Designing a helical minibinder for a bacterial DUF4258 domain-containing protein

This site posed a problem of mixed chemistry. Its strands exposed hydrophobic side chains, while the helices alongside carried arginines, lysine and histidine. A binder had to cover the nonpolar surface without leaving the polar groups buried and unpartnered.

Target sequence: MQVSVPQEIGPQFTRHATARLVQRGIKLADVEFTMRHGKKIYKQGLVFYVMIDKIARLRGESVRHLVVLASHEGNVVTVYKEKNALKKIKRASKIDQSLQLQEQVS

Starting 72-residue binder: QSEDQRIYNIIAEFLEVADEKRERLSKDPSPKSKELLKEVENFFNEFMDLLIMGASPGRLRAALEALKSLRN

All structures and outcomes here were computed, and none was measured in an experiment. Each design was made from, and compared with, the best so far, called the incumbent.

Design 1. Y8H in the binder's first helix and F44D in its second together weakened the modelled interaction. Y8 had packed on target L46 and V77, whereas histidine touched G45 and L46 and hydrogen-bonded to the Q44 backbone. Binder F44 had rested on target R20 and Y80, and aspartate instead formed salt bridges with R20 and R24. The new polar bonds may not have repaid the lost aromatic packing, though neither substitution was isolated.

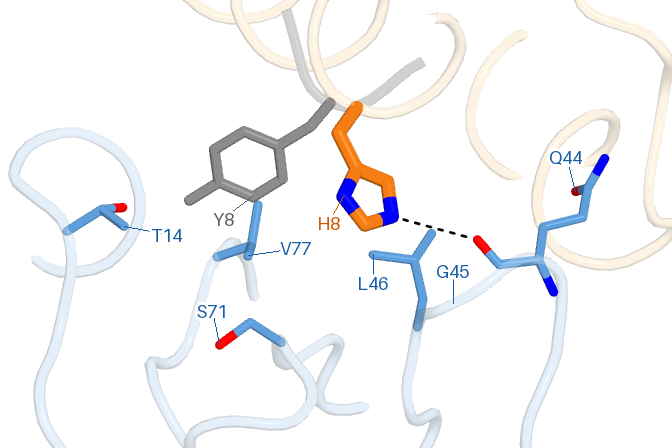
Y8H near target Q44, G45, L46 and V77, with the old side chain gray, the new one orange and target residues blue. These views use one predicted model apiece and draw its polar contacts as dashes; some don't hold up in repeat predictions, and the text doesn't count them.

Design 2. M53R, in the second helix, was predicted to diminish binding greatly. Methionine had only grazed target A92, and the arginine variant had no reliable modelled placement. So marginal a contact did not explain so large a loss.

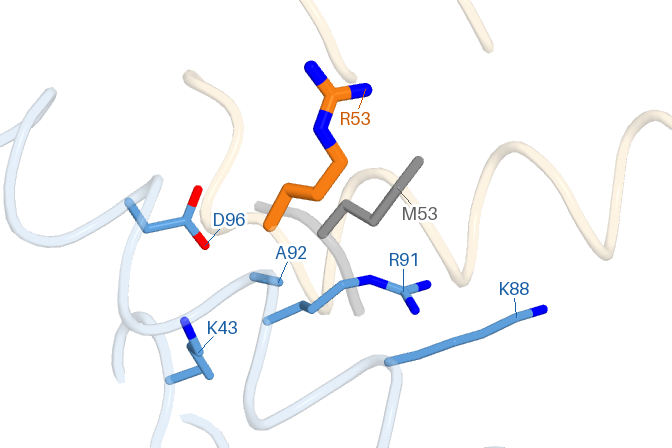
M53R beside target K88, R91 and A92.

Design 3. With E41I in the second helix, predicted affinity decreased sharply. Glutamate had formed salt bridges with target R20 and R24, and without it the complex could not be modelled with confidence. Isoleucine offered these arginines neither charge nor hydrogen bonds, a likely cause.

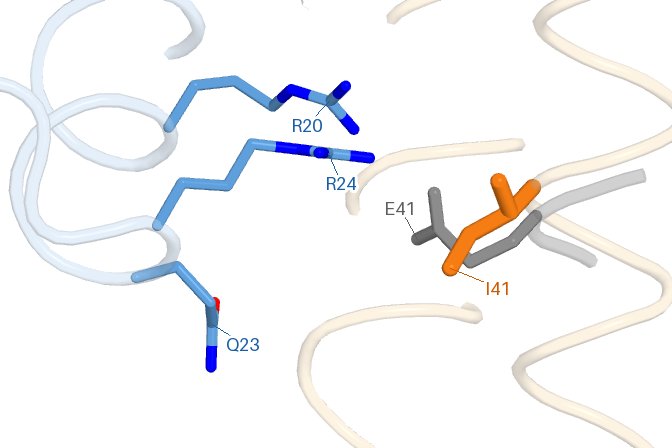
E41I facing target R20, Q23 and R24.

Design 4. E3R, near the start of the first helix, was predicted to boost binding. Glutamate had made no lasting contact, while the longer arginine hydrogen-bonded to Q44 in a target loop. That bond may have contributed, although the backbone hydrogen bond from binder I52 to target K43 disappeared. This design became the incumbent.

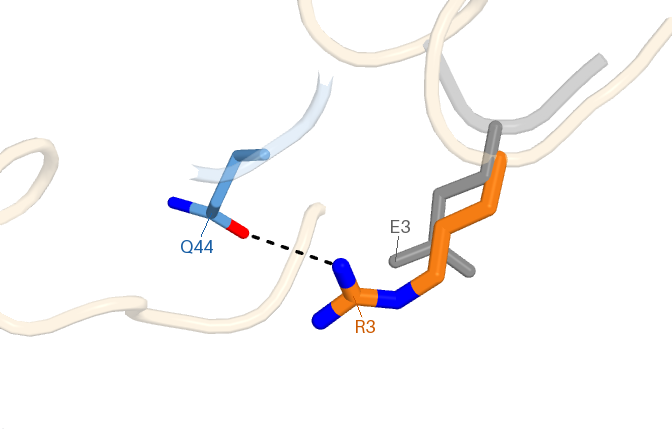
E3R next to target Q44.

Design 5. The modelled interaction got weaker with M48L in the second helix. Methionine had packed on target T78 and Y80, but the shorter, branched leucine reached only Y80, suggesting a poorer fit. Binder F44 also moved from Y80 to target H16, and E41 lost its salt bridge to target R24.

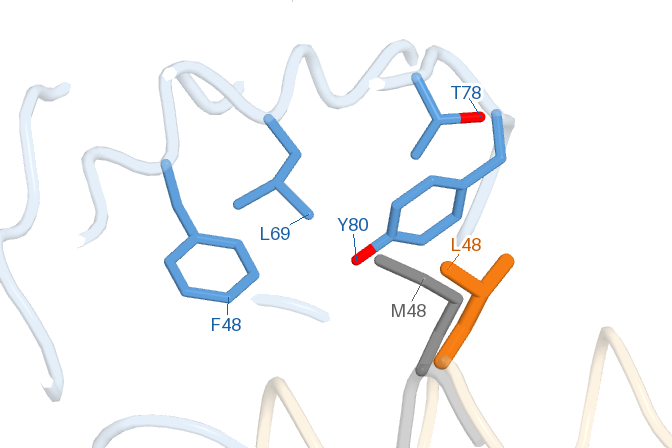
M48L among target F48, L69, T78 and Y80.

Design 6. I11K, in the first helix, was expected to hurt badly. Isoleucine had packed on target L46, and with lysine no dependable binding mode emerged. Placing a charge against this hydrophobic strand residue probably cost hydration with nothing gained in return.

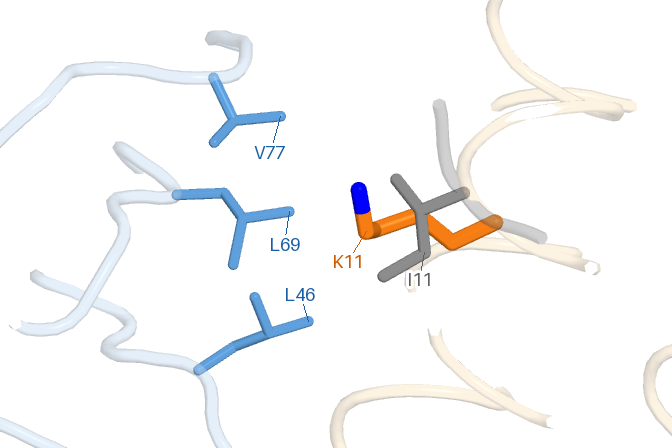
I11K near target L46, L69 and V77.

Design 7. R22M, in the first helix, was predicted to be neutral. Arginine had packed on target Q23 while lying near the like-charged R20, and methionine merely brushed both. Relief of repulsion may have offset the lost packing. Binder R3 also lost its bond to target Q44, and the incumbent stayed.

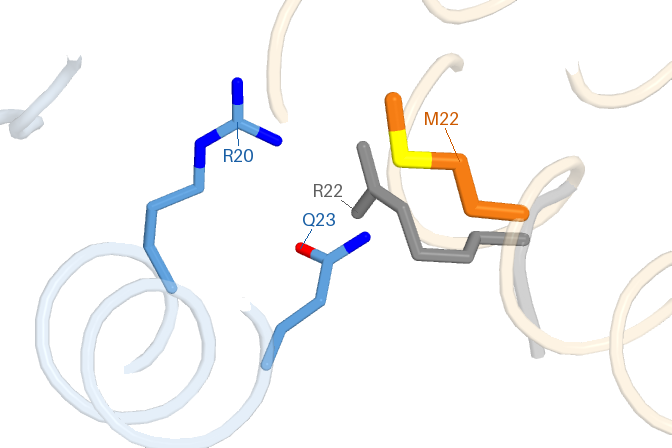
R22M beside target R20 and Q23.

Design 8. Predicted affinity hardly changed with Y8N. The incumbent's tyrosine packed on target L46, which the small, polar asparagine scarcely reached. Elsewhere, binder M53 gained packing on target A92 and binder D4 lost it on G45. The ring at position 8 appeared dispensable, but the substitution was not kept.

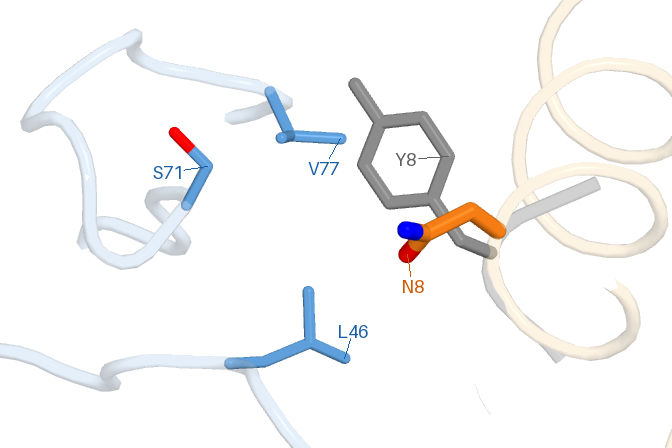
Y8N near target L46, S71 and V77.

Design 9. Combining Y8F with E41Q was predicted to be deleterious. Phenylalanine packed on target L46 as tyrosine had, but neutral glutamine gave up the salt bridges to target R20 and R24. Loss of the charge was the likelier cause, consistent with E41I, though the pairing left this unproven.

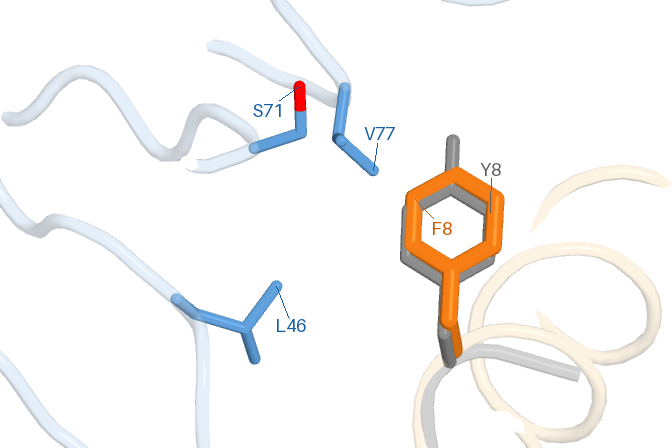
Y8F near target L46, S71 and V77.

Design 10. L15A in the first helix, paired with A55P in the loop after the second, diminished predicted binding. Leucine had packed on target H16 and V77, and alanine was too short for more than a slight touch. Proline, which has no amide hydrogen, lost the backbone hydrogen bond from binder A55 to target Q44. The binder shifted, with its D19 trading a hydrogen bond to target H16 for a salt bridge to R20. Either substitution could have been responsible.

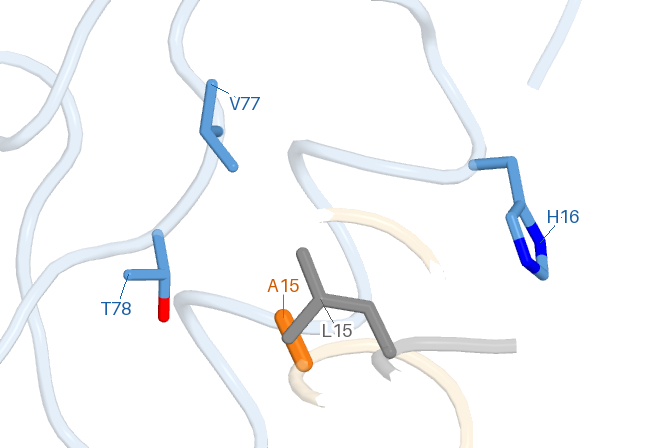
L15A near target H16, V77 and T78.

Design 11. L15Y made the modelled interaction far weaker. Leucine's packing on target H16 and V77 gave way to an uncertain placement of the whole binder. Tyrosine may have been too bulky or too polar for that space.

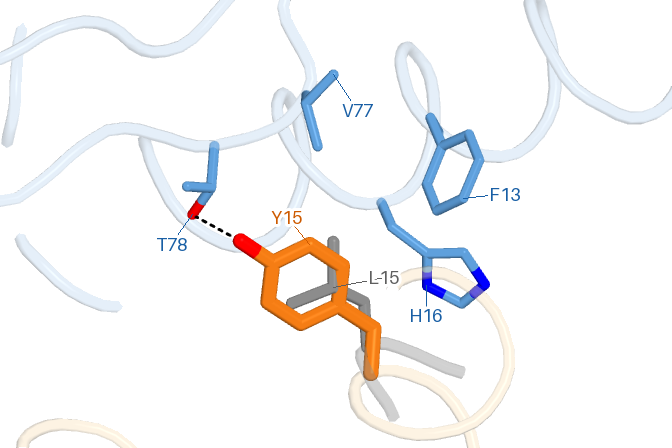
L15Y among target F13, H16, V77 and T78.

Design 12. M48F was expected to hurt. Phenylalanine kept methionine's contacts with target T78 and Y80 and added L69, while binder L15 lost its packing on target V77. The rigid ring may have unsettled the neighboring fit. Together with M48L, this suggested that methionine's slim, flexible chain mattered more than extra contact.

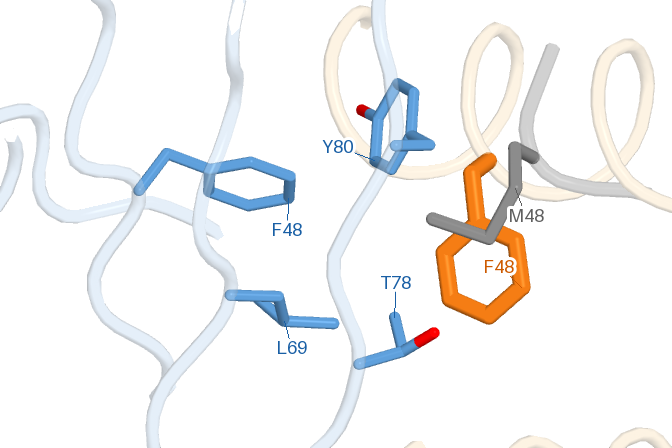
M48F among target F48, L69, T78 and Y80.

Design 13. M53L left predicted affinity about the same and was not adopted. Leucine skimmed target R91 and A92, much as methionine had skimmed A92. Binder R3 again lost its hydrogen bond to target Q44 without evident cost, casting doubt on that bond's importance.

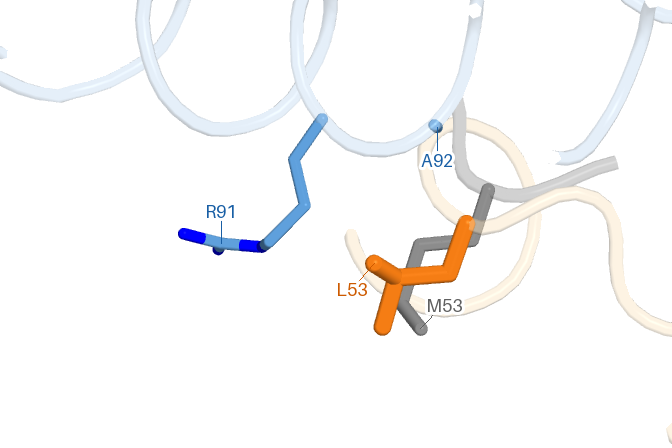
M53L beside target R91 and A92.

Design 14. D49G, in the second helix, lowered predicted affinity. Aspartate had formed a salt bridge with target K88, despite lying close to the acidic E82, and glycine made almost no contact. The lost ion pair and glycine's tendency to loosen helices were both plausible causes.

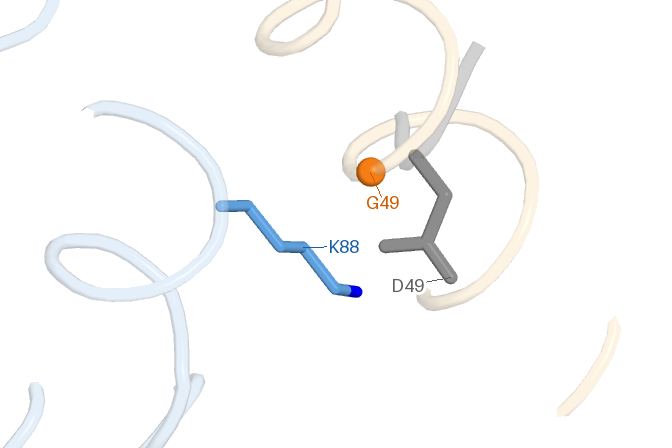
D49G opposite target K88.

Design 15. I52M and M53R, adjacent in the second helix, were together predicted to be beneficial. Isoleucine had packed on target F48, K88 and I89, and the longer methionine kept these while reaching Y80, E82 and A85. R53 now packed on target A92, and binder D49 no longer crowded target E82. Since M53R alone had been strongly deleterious in an earlier model, its effect seemed to depend on context. Fuller packing by M52 may have been decisive, but I52M was never tried alone. Both substitutions entered the incumbent.

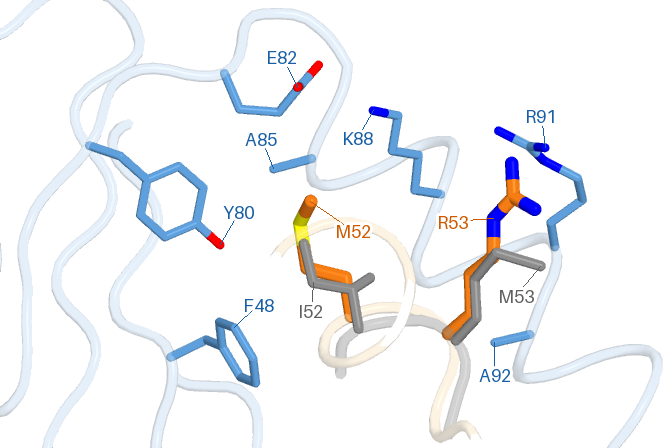
I52M and M53R near target F48, Y80, E82, A85, K88 and A92.

Design 16. A18Y, in the first helix, increased predicted affinity and was carried forward. Alanine had made no consistent contact. Tyrosine packed on target H16 and hydrogen-bonded to R20 and R24, so its ring and hydroxyl both found partners. Binder R22 also no longer lay close to target R20. These gains apparently outweighed the loss of binder E41's salt bridge to R20 and of binder Y8's packing on L46.

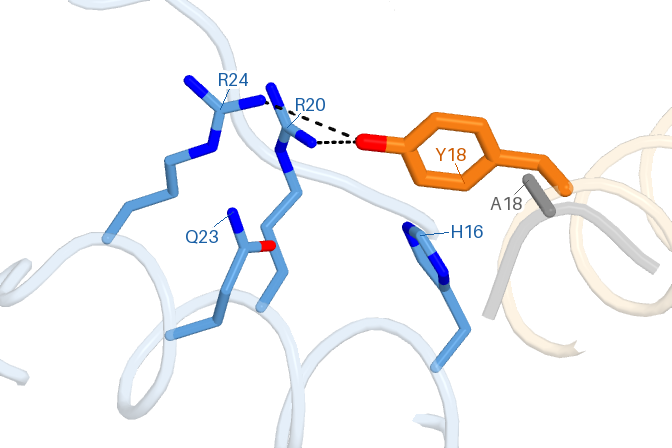
A18Y among target H16, R20, Q23 and R24.

Design 17. R3E, which restored the starting residue, weakened the modelled interaction. Arginine's hydrogen bond to target Q44 gave way to a faint contact, although binder G54 gained a backbone bond to Q44. The preference for arginine thus held in both directions, perhaps reflecting charge as well as hydrogen bonding, and R3 stayed.

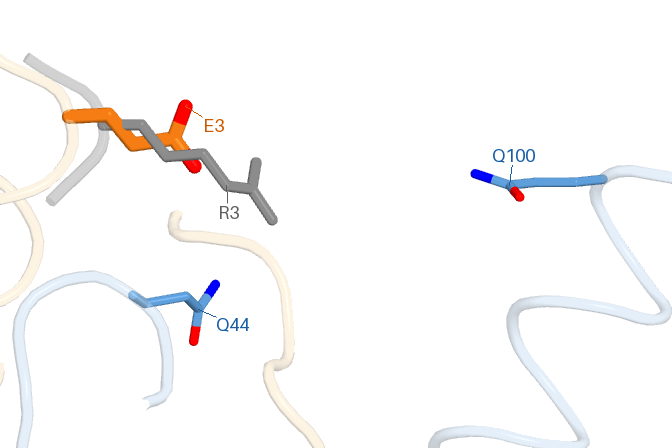
R3E near target Q44 and Q100.

The best overall was design 16, carrying E3R, A18Y, I52M and M53R. Its interface was modelled with confidence, and its predicted binding was far stronger than that of the starting binder.

Final sequence: QSRDQRIYNIIAEFLEVYDEKRERLSKDPSPKSKELLKEVENFFNEFMDLLMRGASPGRLRAALEALKSLRN

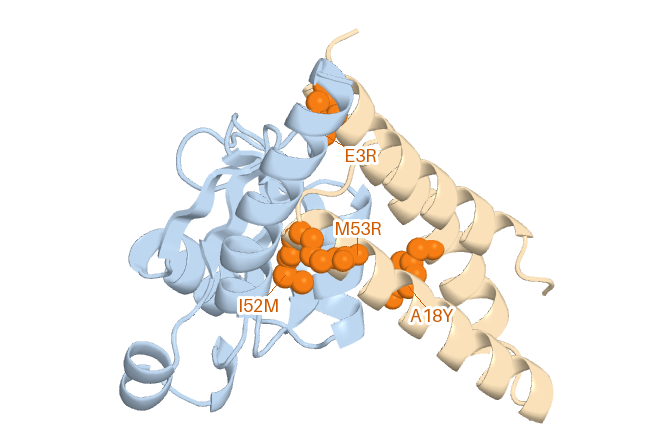
The final complex, with the target pale blue, the binder pale orange and side chains that differ from the start as orange spheres.

For this target, the predictions favored well-fitted nonpolar side chains at the center: binder I11 on target L46, L15 between H16 and V77, and M48 on T78 and Y80. Binder F44 also covered Y80, and M52, introduced alongside R53, spanned the surface from target F48 to I89.

Around that center, they favored complementary polar groups: binder Y18 and acidic E41 at the target's R20 and R24, acidic D49 opposite K88, and arginine at position 3 by the Q44 loop. Binder positions 8 and 22 tolerated the single substitutions tried. The predictions argued against lysine at 11, tyrosine at 15, leucine or phenylalanine at 48, removing the acids at 41 or 49, and introducing R53 on its own.